User: My target is a bacterial TrpR-like protein of the YerC/YecD family, possibly a single domain of it, and my binder is a nanobody.

Target: MAEWDNQETADLMRAVLSLKNASEAKRFFRDLLTEGELLEMGRRWKAARMLHDGASYATVEAETGLSSATVARISKWLKEGTGGYRVVLKRLS

Starting nanobody: QVQLVESGGGLVQAGGSLRLSCAASGSISNFIMLGWYRQAPGKQRELVAAIFWDGIIRYADSVKGRFTLSRDNAKNTVYLQMNSLKPEDTAVYYCNVDLDRPYWGQGTQVTVSS

This is the structural model for those sequences.
């Protein structure tokens, strides 16, 4: 079992799965995260969507303000990660 | 852990060439990003050249056509060949590899005189 996959993170996933709409999700994540952390997560999700659509690293960096290393990491996980990005991207397409 | 040791910096006249080397101790086969940054006095650190996990190589616009990034996997070393050097290239050059986190070399000074 990976260190990140533990009881505390499992409990967090249960909370996320209980959210019924955007309003509840916004309030929960706003309470859980600092504003900076939430903004960063939003930029990372935008980067994942752009990379999925074929955008270059340079374009994603310009649009999101994320570092080259962060953009490259997201790209690698889209292809070789746990499949989590792919599941959500497919459902929202 | 990974340690990075740069070499090859120095003083060179404009139009000259230098070859920077960065030897890695430890495995970097799972790198996200591998390459070079530079920082001139009073400026922010900037990406110069990098190779990414998917094989894409990126150069800063200011160095395209003059600098070439390469690797020797057998020696676990990355190189930056710098040709047609300009005074504007004067900076401390840092080797960088991003794995689970960023790792940095100590930096090597490149000074290009006019």
């Amino acid at each position: 079992m990976a260190e990140w996959d533990n009881q505390e993170t499992a409990d967090l996933m249960r909370a996320v799965l209980s959210l019924k709409n955007a309003s509840e999700a916004k309030r929960f994540f706003r309470d859980l995260l600092t504003e900076g952390e939430l903004l960063e997560m939003g930029r990372r999700w935008k980067a994942a969507r752009m990379l999925h659509d074929g955008a270059s690293y340079a374009t994603v960096e310009a649009e999101t303000g994320l570092s080259s290393a962060t953009v490259a990491r997201i790209s690698k996980w889209l292809k070789e990660g746990t499949g989590g990005y792919r599941v959500v991207l497919k459902r929202l397409s | 852990q990974v340690q990075l040791v740069e070499s090859g910096g120095g003083l060179v006249q404009a139009g000259g060439s230098l070859r920077l080397s960065c030897a890695a101790s430890g495995s970097i086969s799972n790198f996200i990003m591998l390459g070079w940054y530079r920082q001139a006095p009073g400026k922010q650190r900037e990406l110069v050249a990098a190779i990414f996990w998917d094989g894409i190589i990126r150069y800063a616009d200011s160095v395209k056509g003059r600098f070439t990034l390469s690797r020797d996997n057998a020696k676990n070393t990355v190189y930056l060949q710098m040709n047609s050097l300009k005074p504007e290239d004067t900076a401390v050059y840092y080797c960088n590899v991003d794995l689970d986190r960023p790792y940095w070399g100590q930096g090597t000074q490149v000074t290009v005189s006019s």

Where is the site?

Expert: It is a helical surface that includes the target's Tyr57 and Glu61 and runs from Ser68 to Glu80, mixing small side chains with long, charged ones. Numbering is sequential along each chain and follows no antibody scheme. All structures and outcomes here are computed predictions, and real binding may differ.

User: With the starting nanobody as the reference, what does Ile32→Trp + Arg58→Glu do?

Expert: Predicted affinity falls sharply. In the reference, Ile32 in CDR1 rests against the target's Ala72, Arg73 and Lys76. Arg58 in CDR2 touches target Ala58, forms a salt bridge with Glu61 and hydrogen-bonds to Ser68. The candidate has no reliable bound position. Tryptophan may be too bulky, and glutamate may repel Glu61, but their effects cannot be separated.

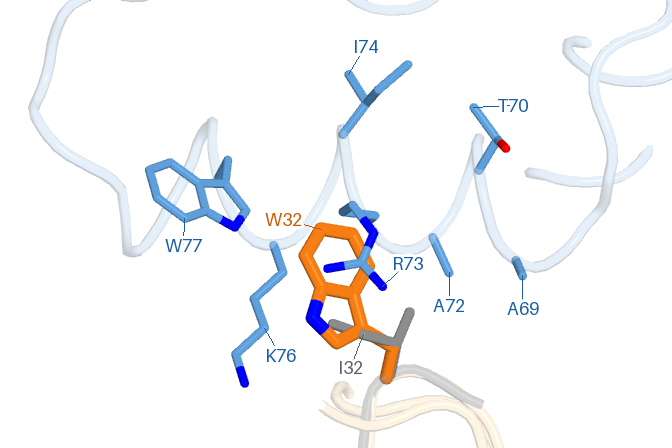
Ile32→Trp is overlaid on the reference pose near target Ala72, Arg73 and Lys76, with the old side chain gray, the new one orange and target residues blue. In every panel, a dashed line is a polar contact in that particular model; some don't hold up in repeat predictions, and the text doesn't count them.

User: What about Trp53→Glu + Asp98→Tyr?

Expert: This pair brings a large fall in predicted affinity. Trp53 in CDR2 lies against the target's Ala72, Ser75, Lys76, Lys79 and Glu80, hydrogen-bonding to Tyr57 and the Ala72 backbone. Asp98 in CDR3 touches target Ala69 and pairs with Arg73. With both replaced, no convincing complex emerges. Losing the broad ring is a plausible cause, though the tyrosine could contribute.

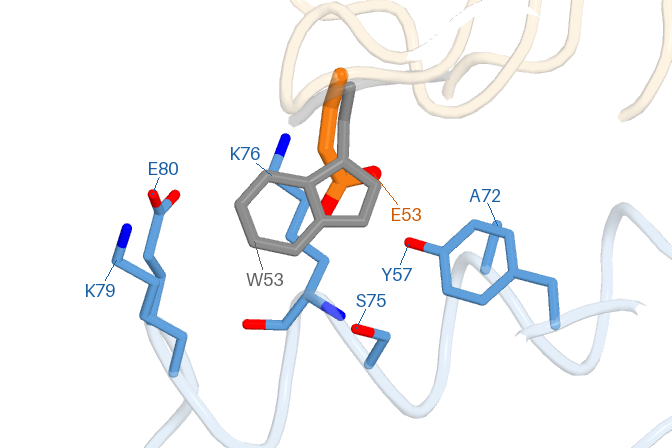
Trp53→Glu is overlaid on the reference pose beside target Tyr57, Ser75, Lys76 and Lys79.

User: And Arg101→Asp?

Expert: Predicted affinity holds about level, so the reference stays. Arg101 in CDR3 only grazes target Arg73, and aspartate makes no lasting contact. Elsewhere, the nanobody's Asp100 gains a salt bridge to Arg73, while its Ile32 loses touch with target Lys76. These shifts may offset each other, or simply matter little.

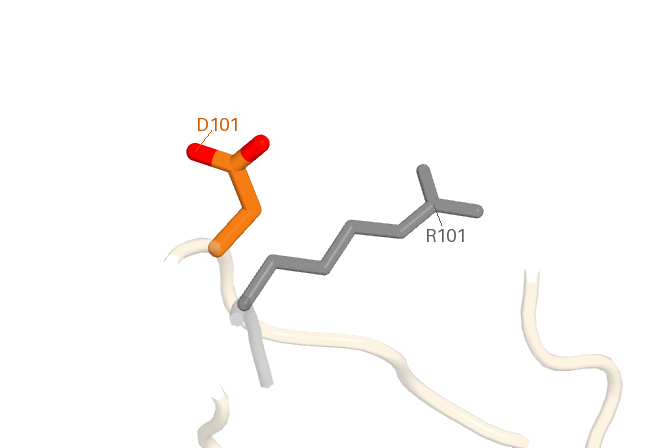
Arg101→Asp is shown with no target residue near enough to draw.

User: How does Arg58→Lys fare?

Expert: Predicted affinity rises, and this candidate becomes the reference. Lysine keeps the salt bridge to target Glu61 and the hydrogen bond to Ser68, while giving up the contact with target Ala58. No new contact explains the gain. Perhaps a compact amine fits between these polar partners more comfortably than arginine's wide guanidinium group.

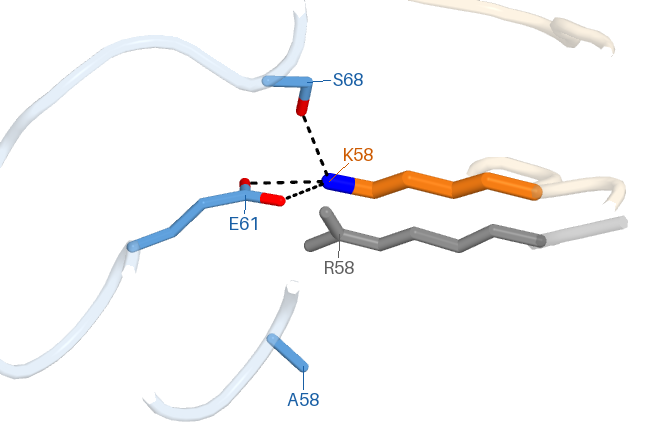
Arg58→Lys appears with target Ala58, Glu61 and Ser68.

User: With Lys58 carried forward, what comes of Trp53→Tyr + Asp54→Ala?

Expert: There is a steep fall in predicted affinity. In the reference, Trp53 covers the target helix around Ser75 and Lys76, and its CDR2 neighbour Asp54 hydrogen-bonds to target Tyr57. The candidate cannot be placed with confidence. Tyrosine has a smaller ring system and alanine's side chain cannot accept a hydrogen bond, so either mutation could be responsible.

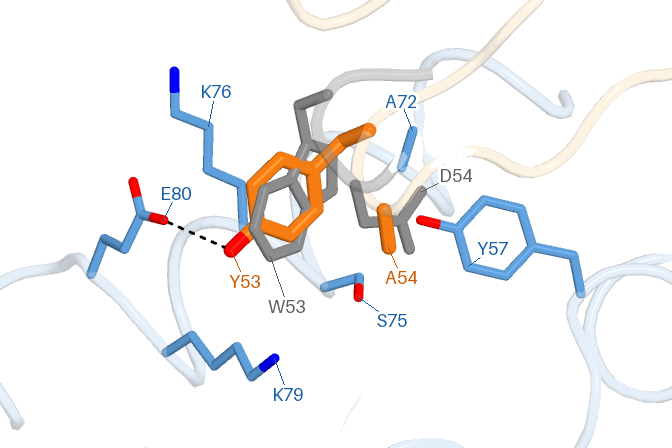
Trp53→Tyr + Asp54→Ala is shown beside target Tyr57, Ala72, Ser75 and Lys76.

User: What does Trp53→Phe do by itself?

Expert: Predicted affinity falls. Phenylalanine still leans on the target's Ser75, Lys76 and Lys79, but it loses the packing against Ala72 and Glu80, along with the hydrogen bonds to Tyr57 and the Ala72 backbone. An aromatic ring alone seems to do only part of the job, which suggests that tryptophan's extra surface and ring NH are useful here.

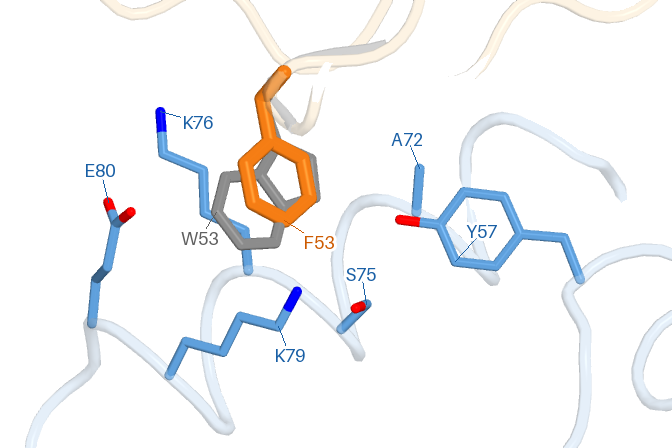
Trp53→Phe is drawn with target Tyr57, Ala72, Ser75, Lys76, Lys79 and Glu80.

User: How about Phe31→Thr + Leu99→Thr?

Expert: Predicted affinity is essentially unchanged, and neither mutation is kept. Position 31 in CDR1 only brushes target Lys76 with either residue. Position 99 in CDR3 keeps its hydrogen bond to target Arg73, probably because the bond comes from the backbone. The nanobody loses Asn30's backbone hydrogen bond to target Lys76 and Met33's contact with target Ser68, at little apparent cost.

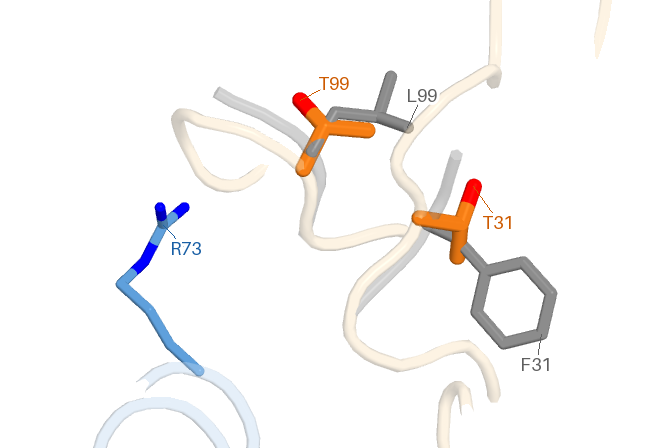
Phe31→Thr + Leu99→Thr appears with target Arg73.

User: What happens with Ile32→Asp?

Expert: Predicted affinity falls a long way. Isoleucine's packing against target Ala72, Arg73 and Lys76 gives way to a complex with no dependable arrangement. An acid might look attractive near arginine and lysine, but their stems are hydrocarbon. Together with Ala72, they probably form a nonpolar patch where burying a short, charged side chain is costly.

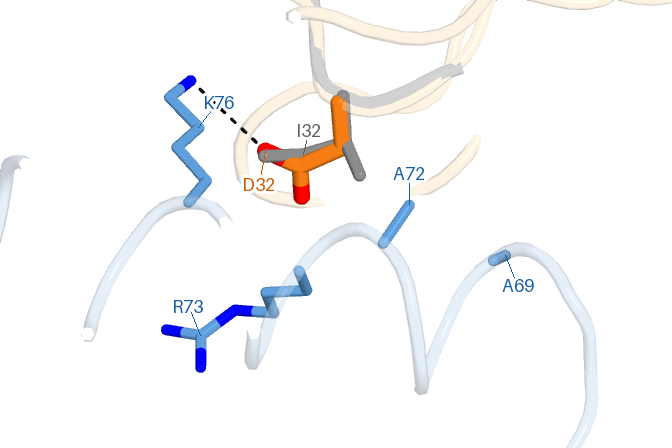
Ile32→Asp is shown among target Ala69, Ala72, Arg73 and Lys76.

User: And Asp54→Phe?

Expert: The result is a large fall in predicted affinity. Aspartate hydrogen-bonds to target Tyr57, whereas with phenylalanine the nanobody finds no clear position on the target. Aromatic rings can stack on tyrosine, but nothing suggests that this happens here. The missing hydrogen-bond acceptor or the added bulk may be the problem.

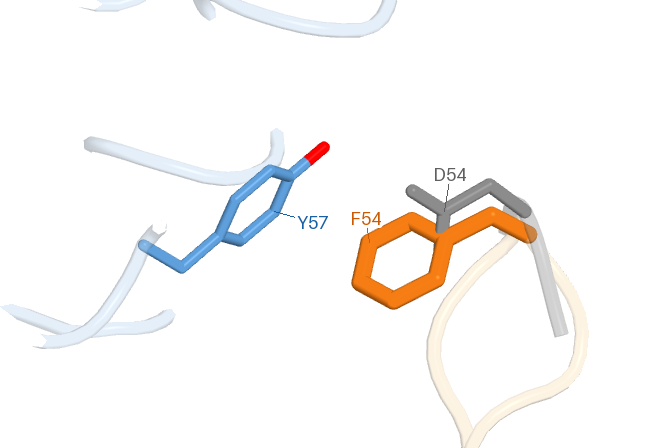
Asp54→Phe is drawn next to target Tyr57.

User: What about Asp54→Met?

Expert: Here too, predicted affinity falls sharply. The reference's hydrogen bond to target Tyr57 has no identifiable replacement, because the candidate's placement is uncertain. Methionine is flexible, so ring rigidity alone is unlikely to explain the phenylalanine result. Both residues are larger than aspartate and lack its carboxylate.

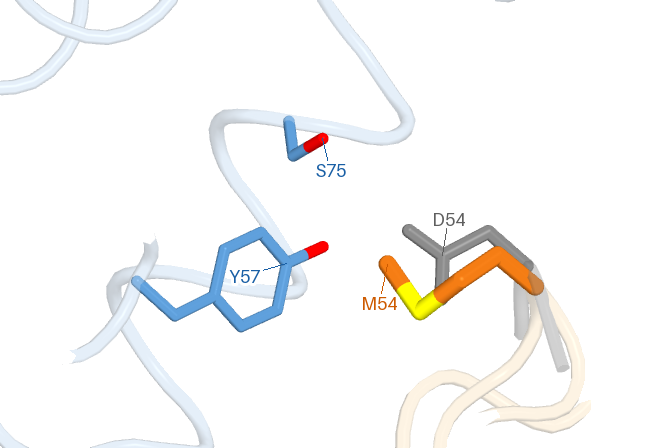
Asp54→Met appears beside target Tyr57 and Ser75.

User: How does Arg101→Leu compare with the reference?

Expert: Predicted affinity hardly moves, and Arg101 stays. Leucine, like arginine, makes only glancing contact with target Arg73. The nanobody's Asp100 again gains a salt bridge to Arg73 without a net benefit. Positive, negative and nonpolar residues all fare alike at 101, as expected for a position on the rim of an interface.

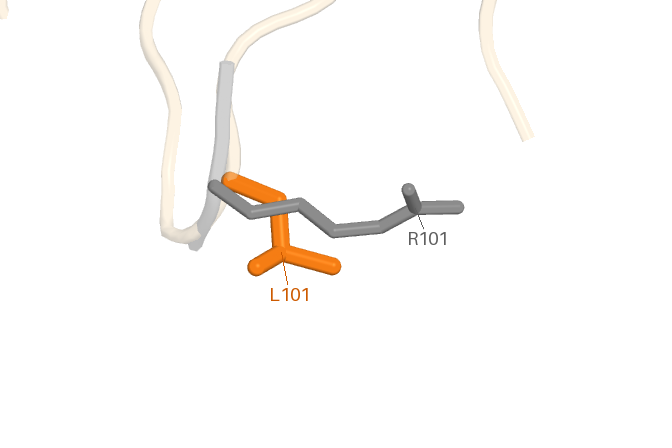
Arg101→Leu is shown with no target residue within drawing range.

User: What does Asp54→Trp give?

Expert: It gives a steep fall in predicted affinity. Where aspartate hydrogen-bonds to target Tyr57, tryptophan leaves no trustworthy complex to inspect. Together with phenylalanine and methionine, this points to a need for a short, polar partner for Tyr57. The alanine candidate agrees, although it also changes Trp53.

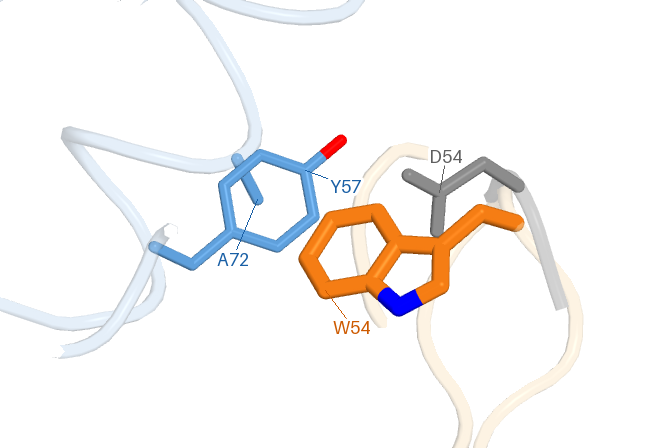
Asp54→Trp is drawn with target Tyr57 and Ala72.

User: And Phe31→Tyr?

Expert: Predicted affinity stays about the same, leaving the reference in place. Either ring only skims target Lys76, and the added hydroxyl finds no steady partner on the target. This side chain seems to contribute little to the interface.

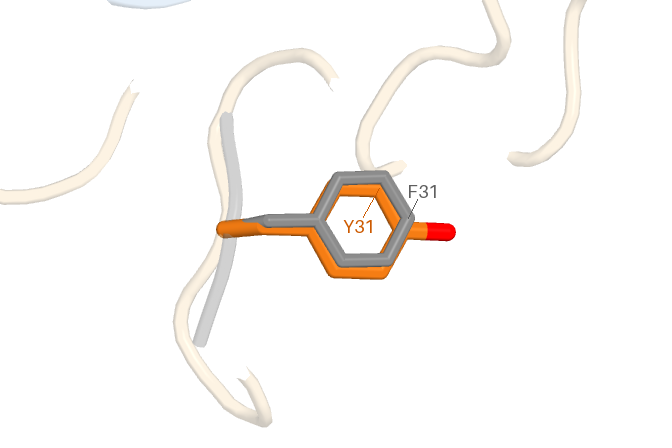
Phe31→Tyr appears without target residues, none being close enough to draw.

User: What is the effect of Asp98→Gln?

Expert: Predicted affinity rises, making this the new reference. In the Lys58 design, Asp98's contact is a salt bridge with target Arg73. Glutamine gives that up and settles against target Ala69. Meanwhile, the nanobody's Phe31 backbone gains a hydrogen bond to target Lys76, and its Ile32 loses contact with that lysine. A salt bridge does not always repay the cost of stripping water from its charges, so a neutral amide may suit this spot better. The shift in CDR1 could also help.

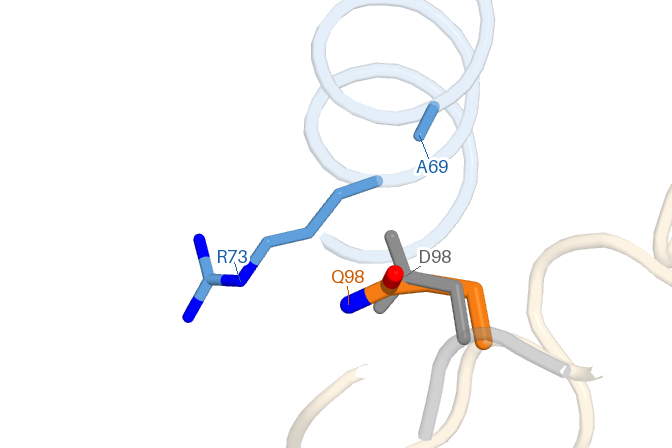
Asp98→Gln is shown with target Ala69 and Arg73.

User: On the design with Lys58 and Gln98, what does Lys58→Leu do?

Expert: Predicted affinity falls heavily. Lysine pairs with target Glu61 and hydrogen-bonds to Ser68. Leucine's side chain can do neither, and the candidate has no well-defined binding position. Since arginine also supports those contacts, a long, positively charged residue is probably what this position needs.

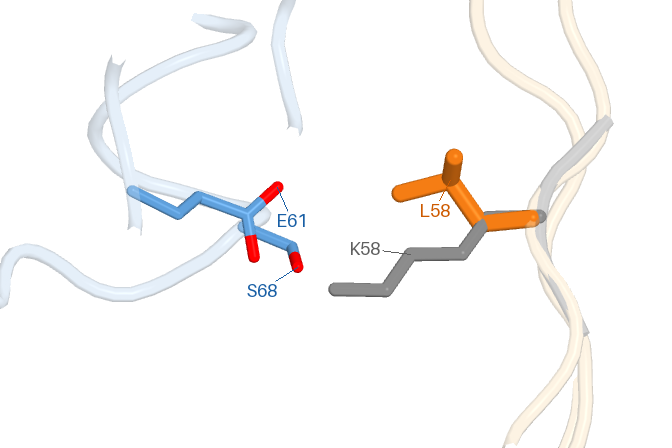
Lys58→Leu is overlaid on the reference pose near target Glu61 and Ser68.

User: How about Phe31→Met + Ile32→Met?

Expert: Predicted affinity falls with this pair. Met31 retains the backbone hydrogen bond to target Lys76, and Met32 sits against target Ala72 and Arg73 as isoleucine does. Elsewhere, the nanobody's Phe52 loses contact with target Ser68. These contacts explain little. Given the tolerance at 31, losing isoleucine's branched shape is a reasonable suspect, but the pair does not isolate it.

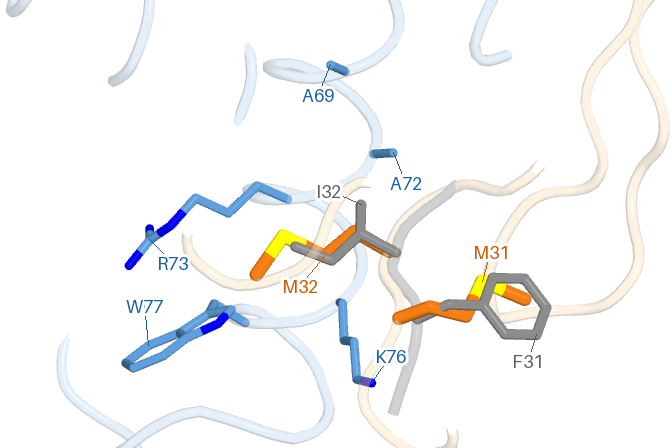
Phe31→Met + Ile32→Met appears beside target Ala72, Arg73 and Lys76.

User: What happens with Phe52→Ile + Ile56→Thr?

Expert: Predicted affinity rises, and both CDR2 mutations join the reference. Ile52 keeps phenylalanine's contacts with target Tyr57 and Ala72 but no longer reaches Ser68. Thr56 rests against Tyr57, whereas Ile56 has no stable target contact. The nanobody's Trp53 gains a hydrogen bond to target Ser75, losing the one to Tyr57 and its packing against Ala72. The smaller side chains may let the loop seat differently, though neither mutation can be credited alone.

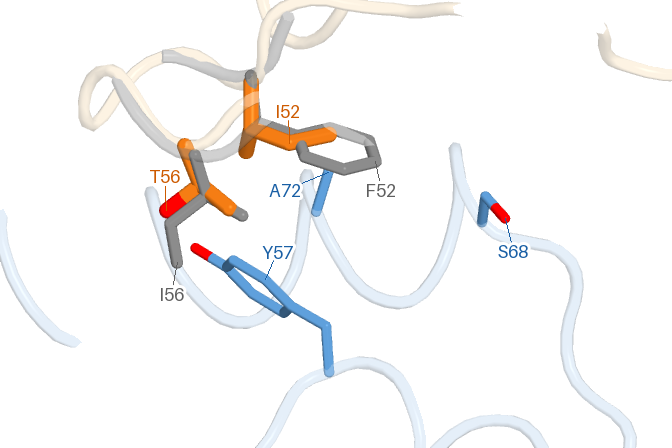
Phe52→Ile + Ile56→Thr is drawn with target Tyr57, Ser68 and Ala72.

User: Which design comes out best overall?

Expert: It is the one carrying Phe52→Ile + Ile56→Thr + Arg58→Lys + Asp98→Gln. Its predicted affinity is far above that of the starting nanobody, and confidence in its modelled interface is moderate.

Final nanobody: QVQLVESGGGLVQAGGSLRLSCAASGSISNFIMLGWYRQAPGKQRELVAAIIWDGTIKYADSVKGRFTLSRDNAKNTVYLQMNSLKPEDTAVYYCNVQLDRPYWGQGTQVTVSS

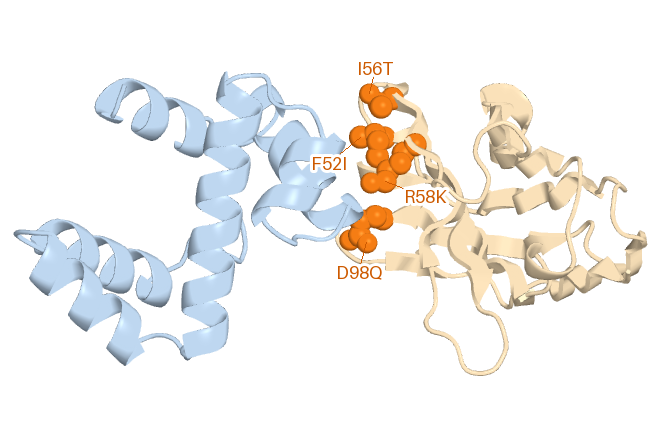
The whole final complex is shown with the target pale blue, the nanobody pale orange and side chains that differ from the start as orange spheres.

User: What does this target want from a binder?

Expert: The predictions favor an interface built around CDR2. Trp53 supplies a broad, hydrogen-bonding ring against the target's Ser75, Lys76 and Lys79. Asp54 offers a short, polar partner to target Tyr57, which Ile52 and Thr56, favored as a pair, also touch. Position 58 needs a positive charge facing target Glu61 and Ser68, with lysine preferred over arginine.

Beyond CDR2, they favor nonpolar Ile32 against target Ala72 and Arg73, and neutral glutamine over aspartate at 98, beside target Ala69. The nanobody's Met33 adds packing, and the backbones of its residues 30 and 31 hold target Lys76. The side chains at 31 and 101 appear to offer little leverage. The changes to avoid are an acid at 32, a smaller ring at 53, a large hydrophobic residue at 54 and loss of the positive charge at 58.